The surface this binder covered, on an SLH domain-containing protein from unclassified Bacillota, was a stretch of helices rich in aromatic and aliphatic side chains, bordered by loops and a few charges. The binder was a three-helix minibinder of 76 residues. Every complex here was modeled, and every binding outcome was a prediction.

The target sequence: MSGKFPFTDVKEGRYYTEAVAWAYENGVVLGMTDTLFAPEAPVTREQLVTFLYRYAKLTGADLTAGGSLEAYPDAGRISTYAAEAFAWAVEKKLVDGMGGQLVPKATATRAQVATILLRYSEALG

The starting binder: MPSREELLEAFAAARDIVLEAFRDGDFNPDNDRFIDEFDRELEERDGLSPPFKKLIRAFIALFLFLFSQGSRAKDQ

The two are predicted to dock like this:
């Protein structure tokens, strides 16, 4: 199967092309819009946790009862699509708050990516 | 469809491979070249099923994407 996705900005033959197709087919990524994936854009903290949340769903992990985010003054800045995933990630201690805030729109640093990947395997694997 | 155990195993293997690659602070990925070299290593390996090889490769590519997008931020 050549892998099909609706994203017009995902080029053929790139390192990510088949992986994006796999991830889309399995519901792990849904794109920025119905037709855009934005493969050259920075990955935000809310996008990162959403990726892991959807992957956890694929593996059959327990996703019940994400924690409340009401204690965080910037919880309202989280995009609607990412709210459930962020609550889950905080509850599972996969992501740290930053000075009492979630900072969902910040670009994830390489250190933050490494940390969450390690924590995911320890917490849910 | 890979089993839950295969998904988790492939995730962990890909994580370790990519984290090791980025431990060198000078890793400036030509991700297309990185994945091509990894594909050649996978083709030479016995004992791994073709679906599992594809799964590891997919996670390596996804993790390369995540790390590369972090390194591309201009406000570092």
């Amino acid at each position: 199967m050549s892998g099909k996705f609706p994203f017009t900005d995902v080029k053929e033959g790139r390192y990510y092309t088949e992986a994006v197709a796999w991830a889309y087919e399995n519901g792990v990524v849904l794109g920025m819009t119905d037709t855009l994936f934005a493969p050259e854009a920075p990955v935000t903290r809310e996008q990162l946790v959403t990726f892991l949340y959807r992957y956890a769903k694929l593996t059959g992990a327990d996703l019940t009862a994400g924690g409340s985010l009401e204690a965080y003054p910037d919880a309202g800045r989280i995009s609607t699509y990412a709210a459930e995933a962020f609550a889950w990630a905080v509850e599972k201690k996969l992501v740290d708050g930053m000075g009492g805030q979630l900072v969902p729109k910040a670009t994830a640093t390489r250190a933050q990516v490494a940390t969450i990947l390690l924590r995911y395997s320890e917490a849910l694997g | 469809m890979p089993s839950r155990e295969e998904l988790l195993e492939a995730f962990a293997a890909a994580r370790d491979i990519v984290l090791e690659a980025f431990r060198d602070g000078d890793f400036n990925p030509d991700n297309d070249r990185f994945i091509d070299e990894f594909d050649r290593e996978l083709e030479e390996r016995d004992g791994l099923s073709p679906p599992f090889k594809k799964l590891i490769r997919a996670f390596i590519a996804l993790f390369l994407f995540l790390f590369s997008q972090g390194s591309r931020a201009k406000d570092q």

We began with R15W, in the binder's first helix, where arginine lay against target L117 and L118 and hydrogen-bonded to S121. In silico, affinity fell far below that of the start, our running best. No reliable pose emerged; perhaps the rigid indole was too bulky for this spot.

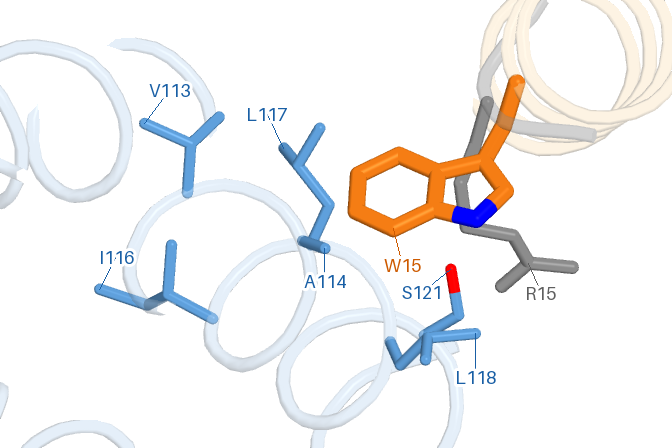
R15W overlaid on the earlier pose near target L117, L118 and S121, with the old side chain gray, the new one orange and the target blue. Dashes in these pictures mark polar contacts in a single prediction; a bond that most other predictions lack is treated as absent in the text.

F59L changed a third-helix phenylalanine that touched target W22 and Y55. In terms of predicted binding, it was an improvement and became the running best. Leucine kept only Y55, while binder A58 now reached target W22, so the smaller side chain may have let the helix settle closer.

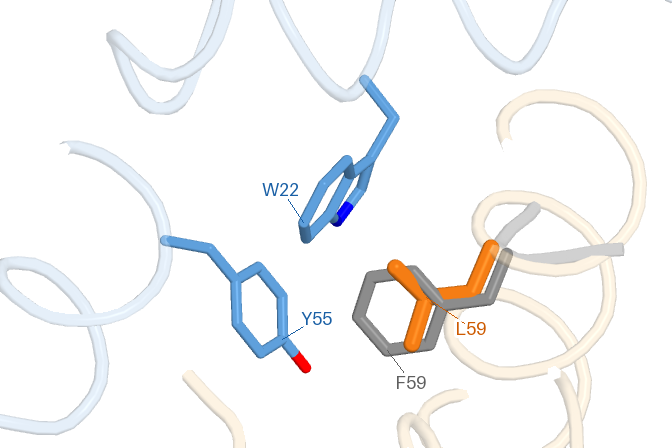
F59L beside target W22 and Y55.

Next came N28K/F63Y/L66K. Binder N28 had no stable contact, F63 touched target F51 and L117, and L66 touched target V43, L48 and F51. Introducing these changes sharply lowered predicted binding. The model found no convincing pose. Burying a charge and a hydroxyl in a greasy patch was a plausible cause, though no change was tested alone.

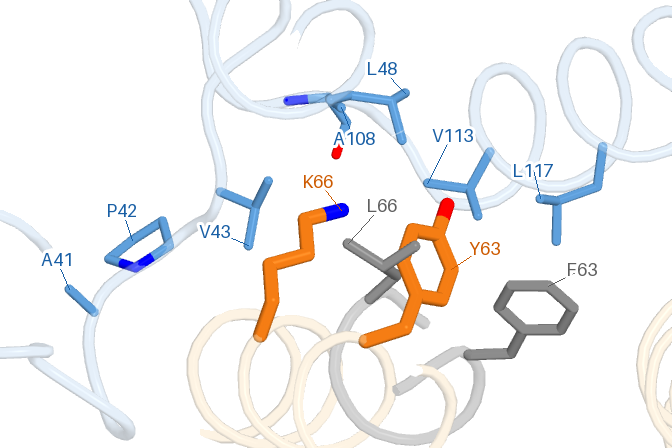
L66K and F63Y overlaid on the earlier pose near target V43, L48 and L117.

F22A removed a first-helix ring that rested on target R110. Here's what it did in the model: it left affinity about the same. Alanine made no lasting contact, suggesting that the ring contributed little, but the running best kept it.

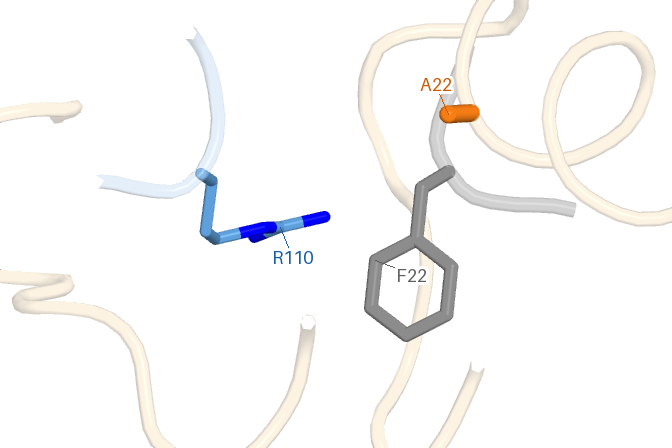
F22A beside target R110.

F65L/G70A altered the third helix, where phenylalanine touched target F37, P39 and V43, and the following loop, where glycine grazed target A108 and R110. In silico, affinity improved, and this became the running best. Leucine contacted target Y15, Y16, F37 and P39, and alanine rested on target R110. Binder S68 gained a hydrogen bond to target Y15, and binder Q69 one to the backbone of target A38. A closer fit or a stiffer loop could have explained it.

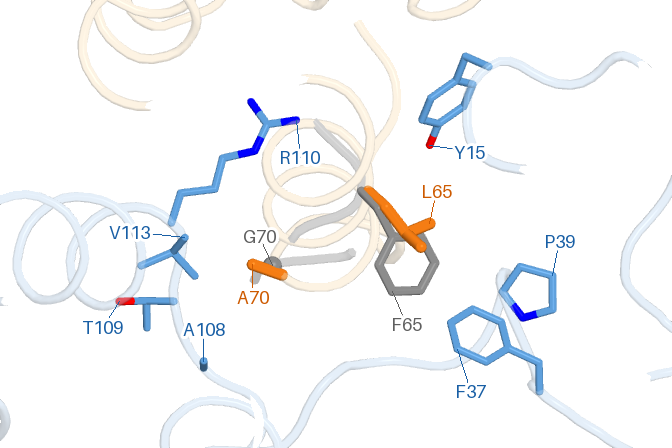
F65L and G70A among target Y15, F37, P39 and R110.

In D32F/R57Y/L62I, binder D32 had been salt-bridged to target R14 and hydrogen-bonded to the Y15 backbone. Binder R57 paired with target E18, and binder L62 touched target A19, W22, A23 and F51. For predicted binding, this was a step backward. Phenylalanine merely leaned on target R14 and Y15, tyrosine found no partner, and isoleucine lost target A23. Losing both salt bridges probably hurt.

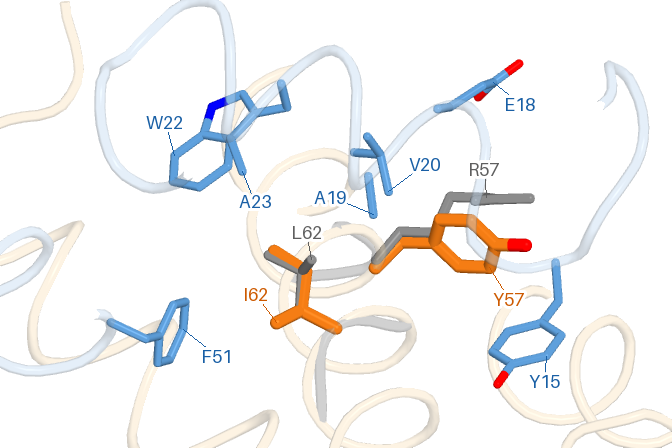
L62I and R57Y near target E18, A19, W22 and F51.

F22Y/A58I enlarged the binder's ring on target R110 and its alanine on target A19 and W22. Introducing the pair left computed binding essentially intact, and neither was kept. Both retained the same partners, so these sites seemed to have room to spare.

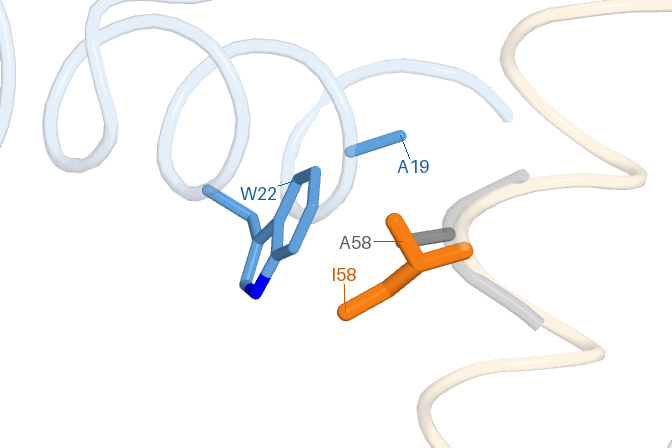
A58I against target A19 and W22.

A12N/R57K replaced a binder alanine that brushed target S121 and the arginine paired with target E18. Here's what that did: it kept predicted affinity about level, and the running best stood. Lysine preserved the salt bridge. Asparagine gained a hydrogen bond to target S121 as binder R15 lost its own, probably an even trade.

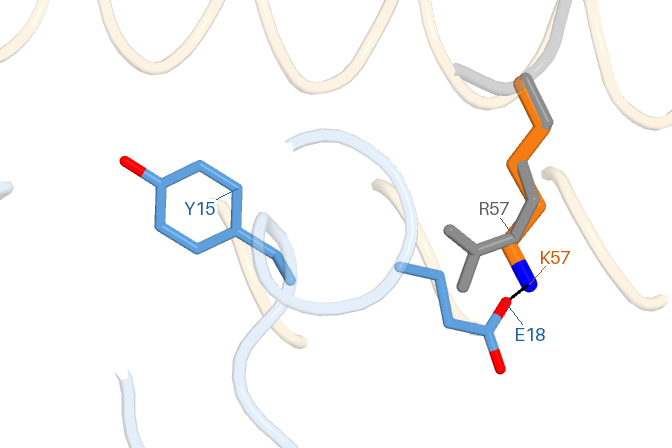
R57K near target Y15 and E18.

Then came L59I/L66V/A70L, at binder residues touching, respectively, target Y55, the L48 and F51 pair, and R110. In silico, affinity declined relative to the running best. Isoleucine held target Y55, and the new leucine spread across target A108 to R110 and V113. But valine traded target L48 and F51 for V113, and binder S68 and Q69 each lost a hydrogen bond. The helix end may have been nudged out of place.

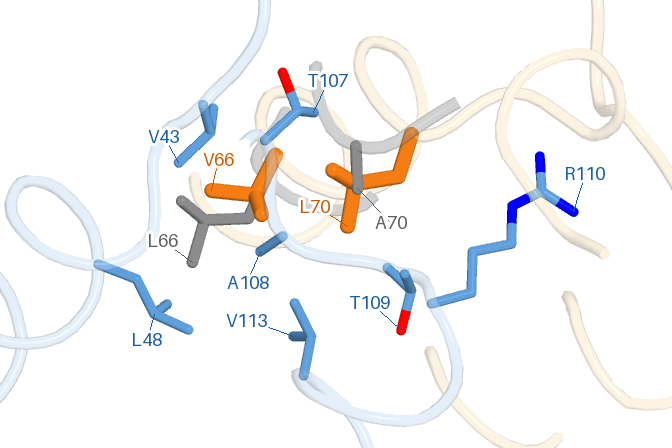
A70L and L66V near target L48, A108, R110 and V113.

R15E reversed the charge of the binder arginine on target L117, L118 and S121. In terms of modeled binding, it was a large step backward. Glutamate still hydrogen-bonded to target S121 but lost both leucines, and binder F11 also lost target L117. Nonpolar contact apparently mattered more here than the hydrogen bond.

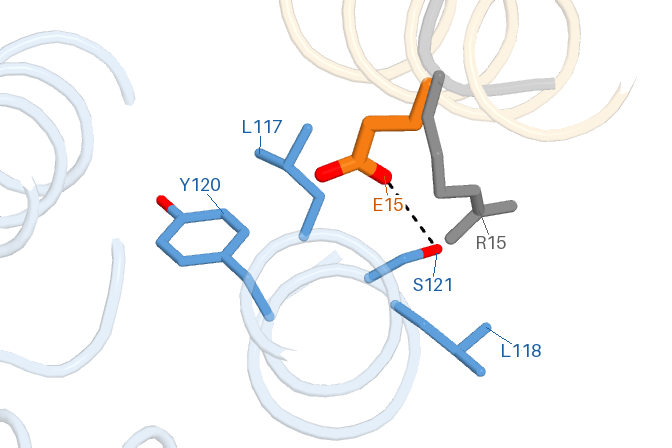
R15E beside target L117, L118 and S121.

In L8K/D24K/Q69R, binder L8 had touched target L124, and binder D24 had no regular partner. Binder Q69 hydrogen-bonded to the target backbone at A38, P39, A41 and V43. Introducing all three left predicted binding about where it was, and none was adopted. K8 moved to target T59, K24 stayed free, and R69 kept the bonds to target A41 and V43, which may have sufficed.

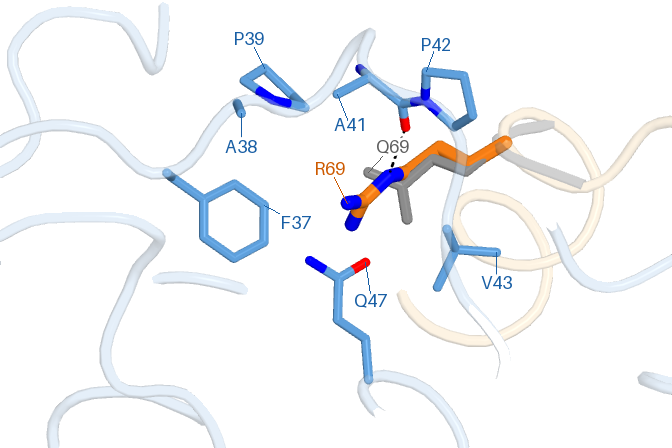
Q69R along target P39, A41, P42 and V43.

R15I/N31M/A58I changed the binder's arginine on target L117, L118 and S121, its second-helix asparagine hydrogen-bonded to target Y15, and its alanine on target A19 and W22. Here's what the trio did: it raised predicted affinity and became the running best. I15 touched target L117, M31 lay on target Y15, and I58 kept alanine's partners. Binder L8 and F11 gained contacts, while R57 lost its salt bridge. Added nonpolar burial likely helped, though no single change could claim the credit.

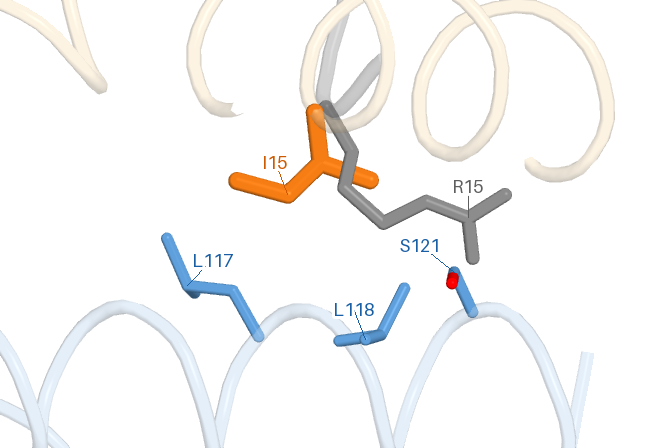
R15I near target L117, L118 and S121.

F27L/D32E/S71K involved two binder loop residues whose backbones hydrogen-bonded to target R110, with S71 also bonding to target A108, and the aspartate on target R14 and Y15. In silico, affinity dropped far below the running best. Without a trustworthy pose, there were no contacts to explain why.

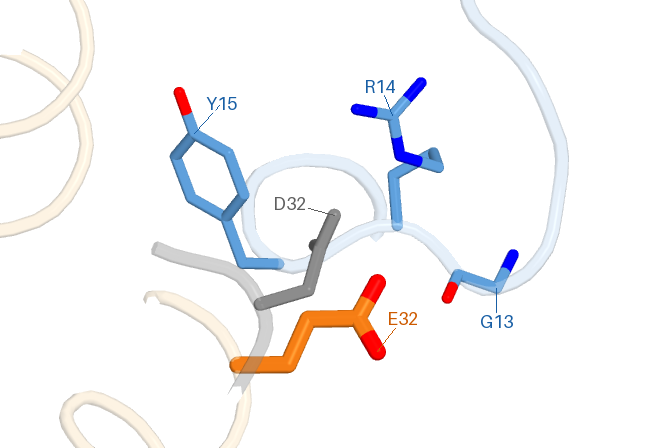
D32E near target G13, R14 and Y15.

D32N/Q69E neutralized the binder aspartate paired with target R14 and charged the glutamine bound to the target loop from A38 to V43. In terms of expected binding, this was a setback. Asparagine only skimmed target Y15, and glutamate lost the backbone bonds. Unlike an amide, a carboxylate cannot donate to backbone carbonyls, and nearby target E40 may have repelled it.

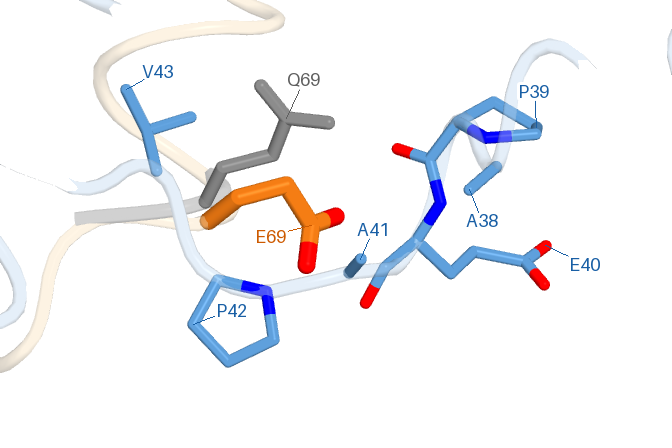
Q69E along target P39, E40, A41 and P42.

D32E alone lengthened the binder's acid on target R14 and Y15 by one methylene. Introducing it lowered predicted binding. Glutamate kept the backbone hydrogen bond but lost the salt bridge, and binder L64 and S68 let go of target Y15. The site evidently needed the right reach as well as the right charge.

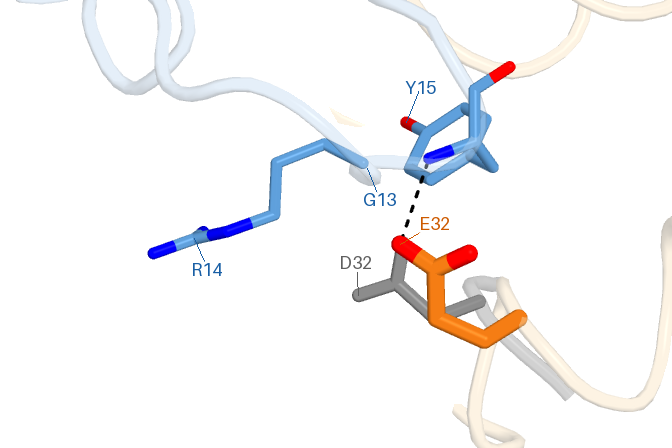
D32E beside target R14 and Y15.

L8K/D32E/Q69R changed the binder's leucine on target T59 and Y120, that same aspartate, and the glutamine on the target's A38 to V43 loop. Here's what it did: it reduced computed affinity. K8 kept only target T59, E32 lost target R14, and R69 made fewer backbone bonds. D32E was the likeliest cause, having hurt alone, whereas the other two had appeared in a neutral design.

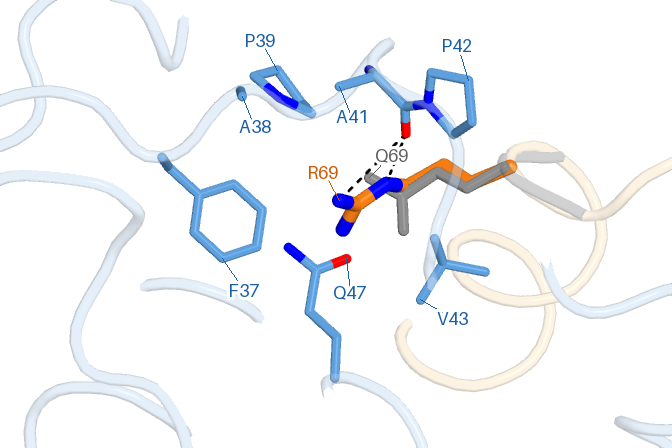
Q69R beside target A38, P39, A41 and V43.

The best design overall therefore carried R15I/N31M/A58I/F59L/F65L/G70A, and was predicted to bind far better than the start, with a confidently modeled interface.

Its sequence: MPSREELLEAFAAAIDIVLEAFRDGDFNPDMDRFIDEFDRELEERDGLSPPFKKLIRILIALFLLLFSQASRAKDQ

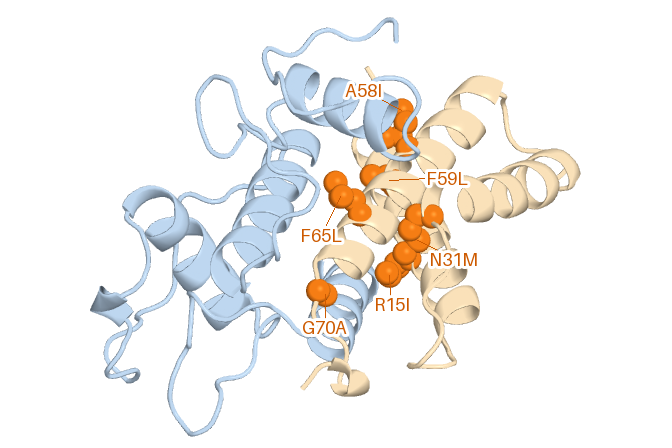
The whole final complex, with the target pale blue, the binder pale orange and the changed side chains as orange spheres.

So what did this target want? The predictions favored a nonpolar center, with binder L7, F11, L62, F63, L66 and F67 covering target W22, L48, F51, Y55, V113 and L117, although most of these were never varied alone. They preferred leucine to phenylalanine at binder 59. As combinations, they favored leucine at 65 with alanine at 70, and isoleucines at 15 and 58 with methionine at 31.

At the rim, they favored a short acid at binder 32, facing target R14 and Y15, and a hydrogen-bond donor at binder 69 for the target's loop backbone. Binder 22 was forgiving, and the salt bridge from binder 57 looked dispensable. They argued against tryptophan or glutamate at binder 15 and glutamate at 32. With less certainty, they also disfavored polar groups at 63 and 66, shortening 66, an acid at 69, and disturbing the loops around target R110.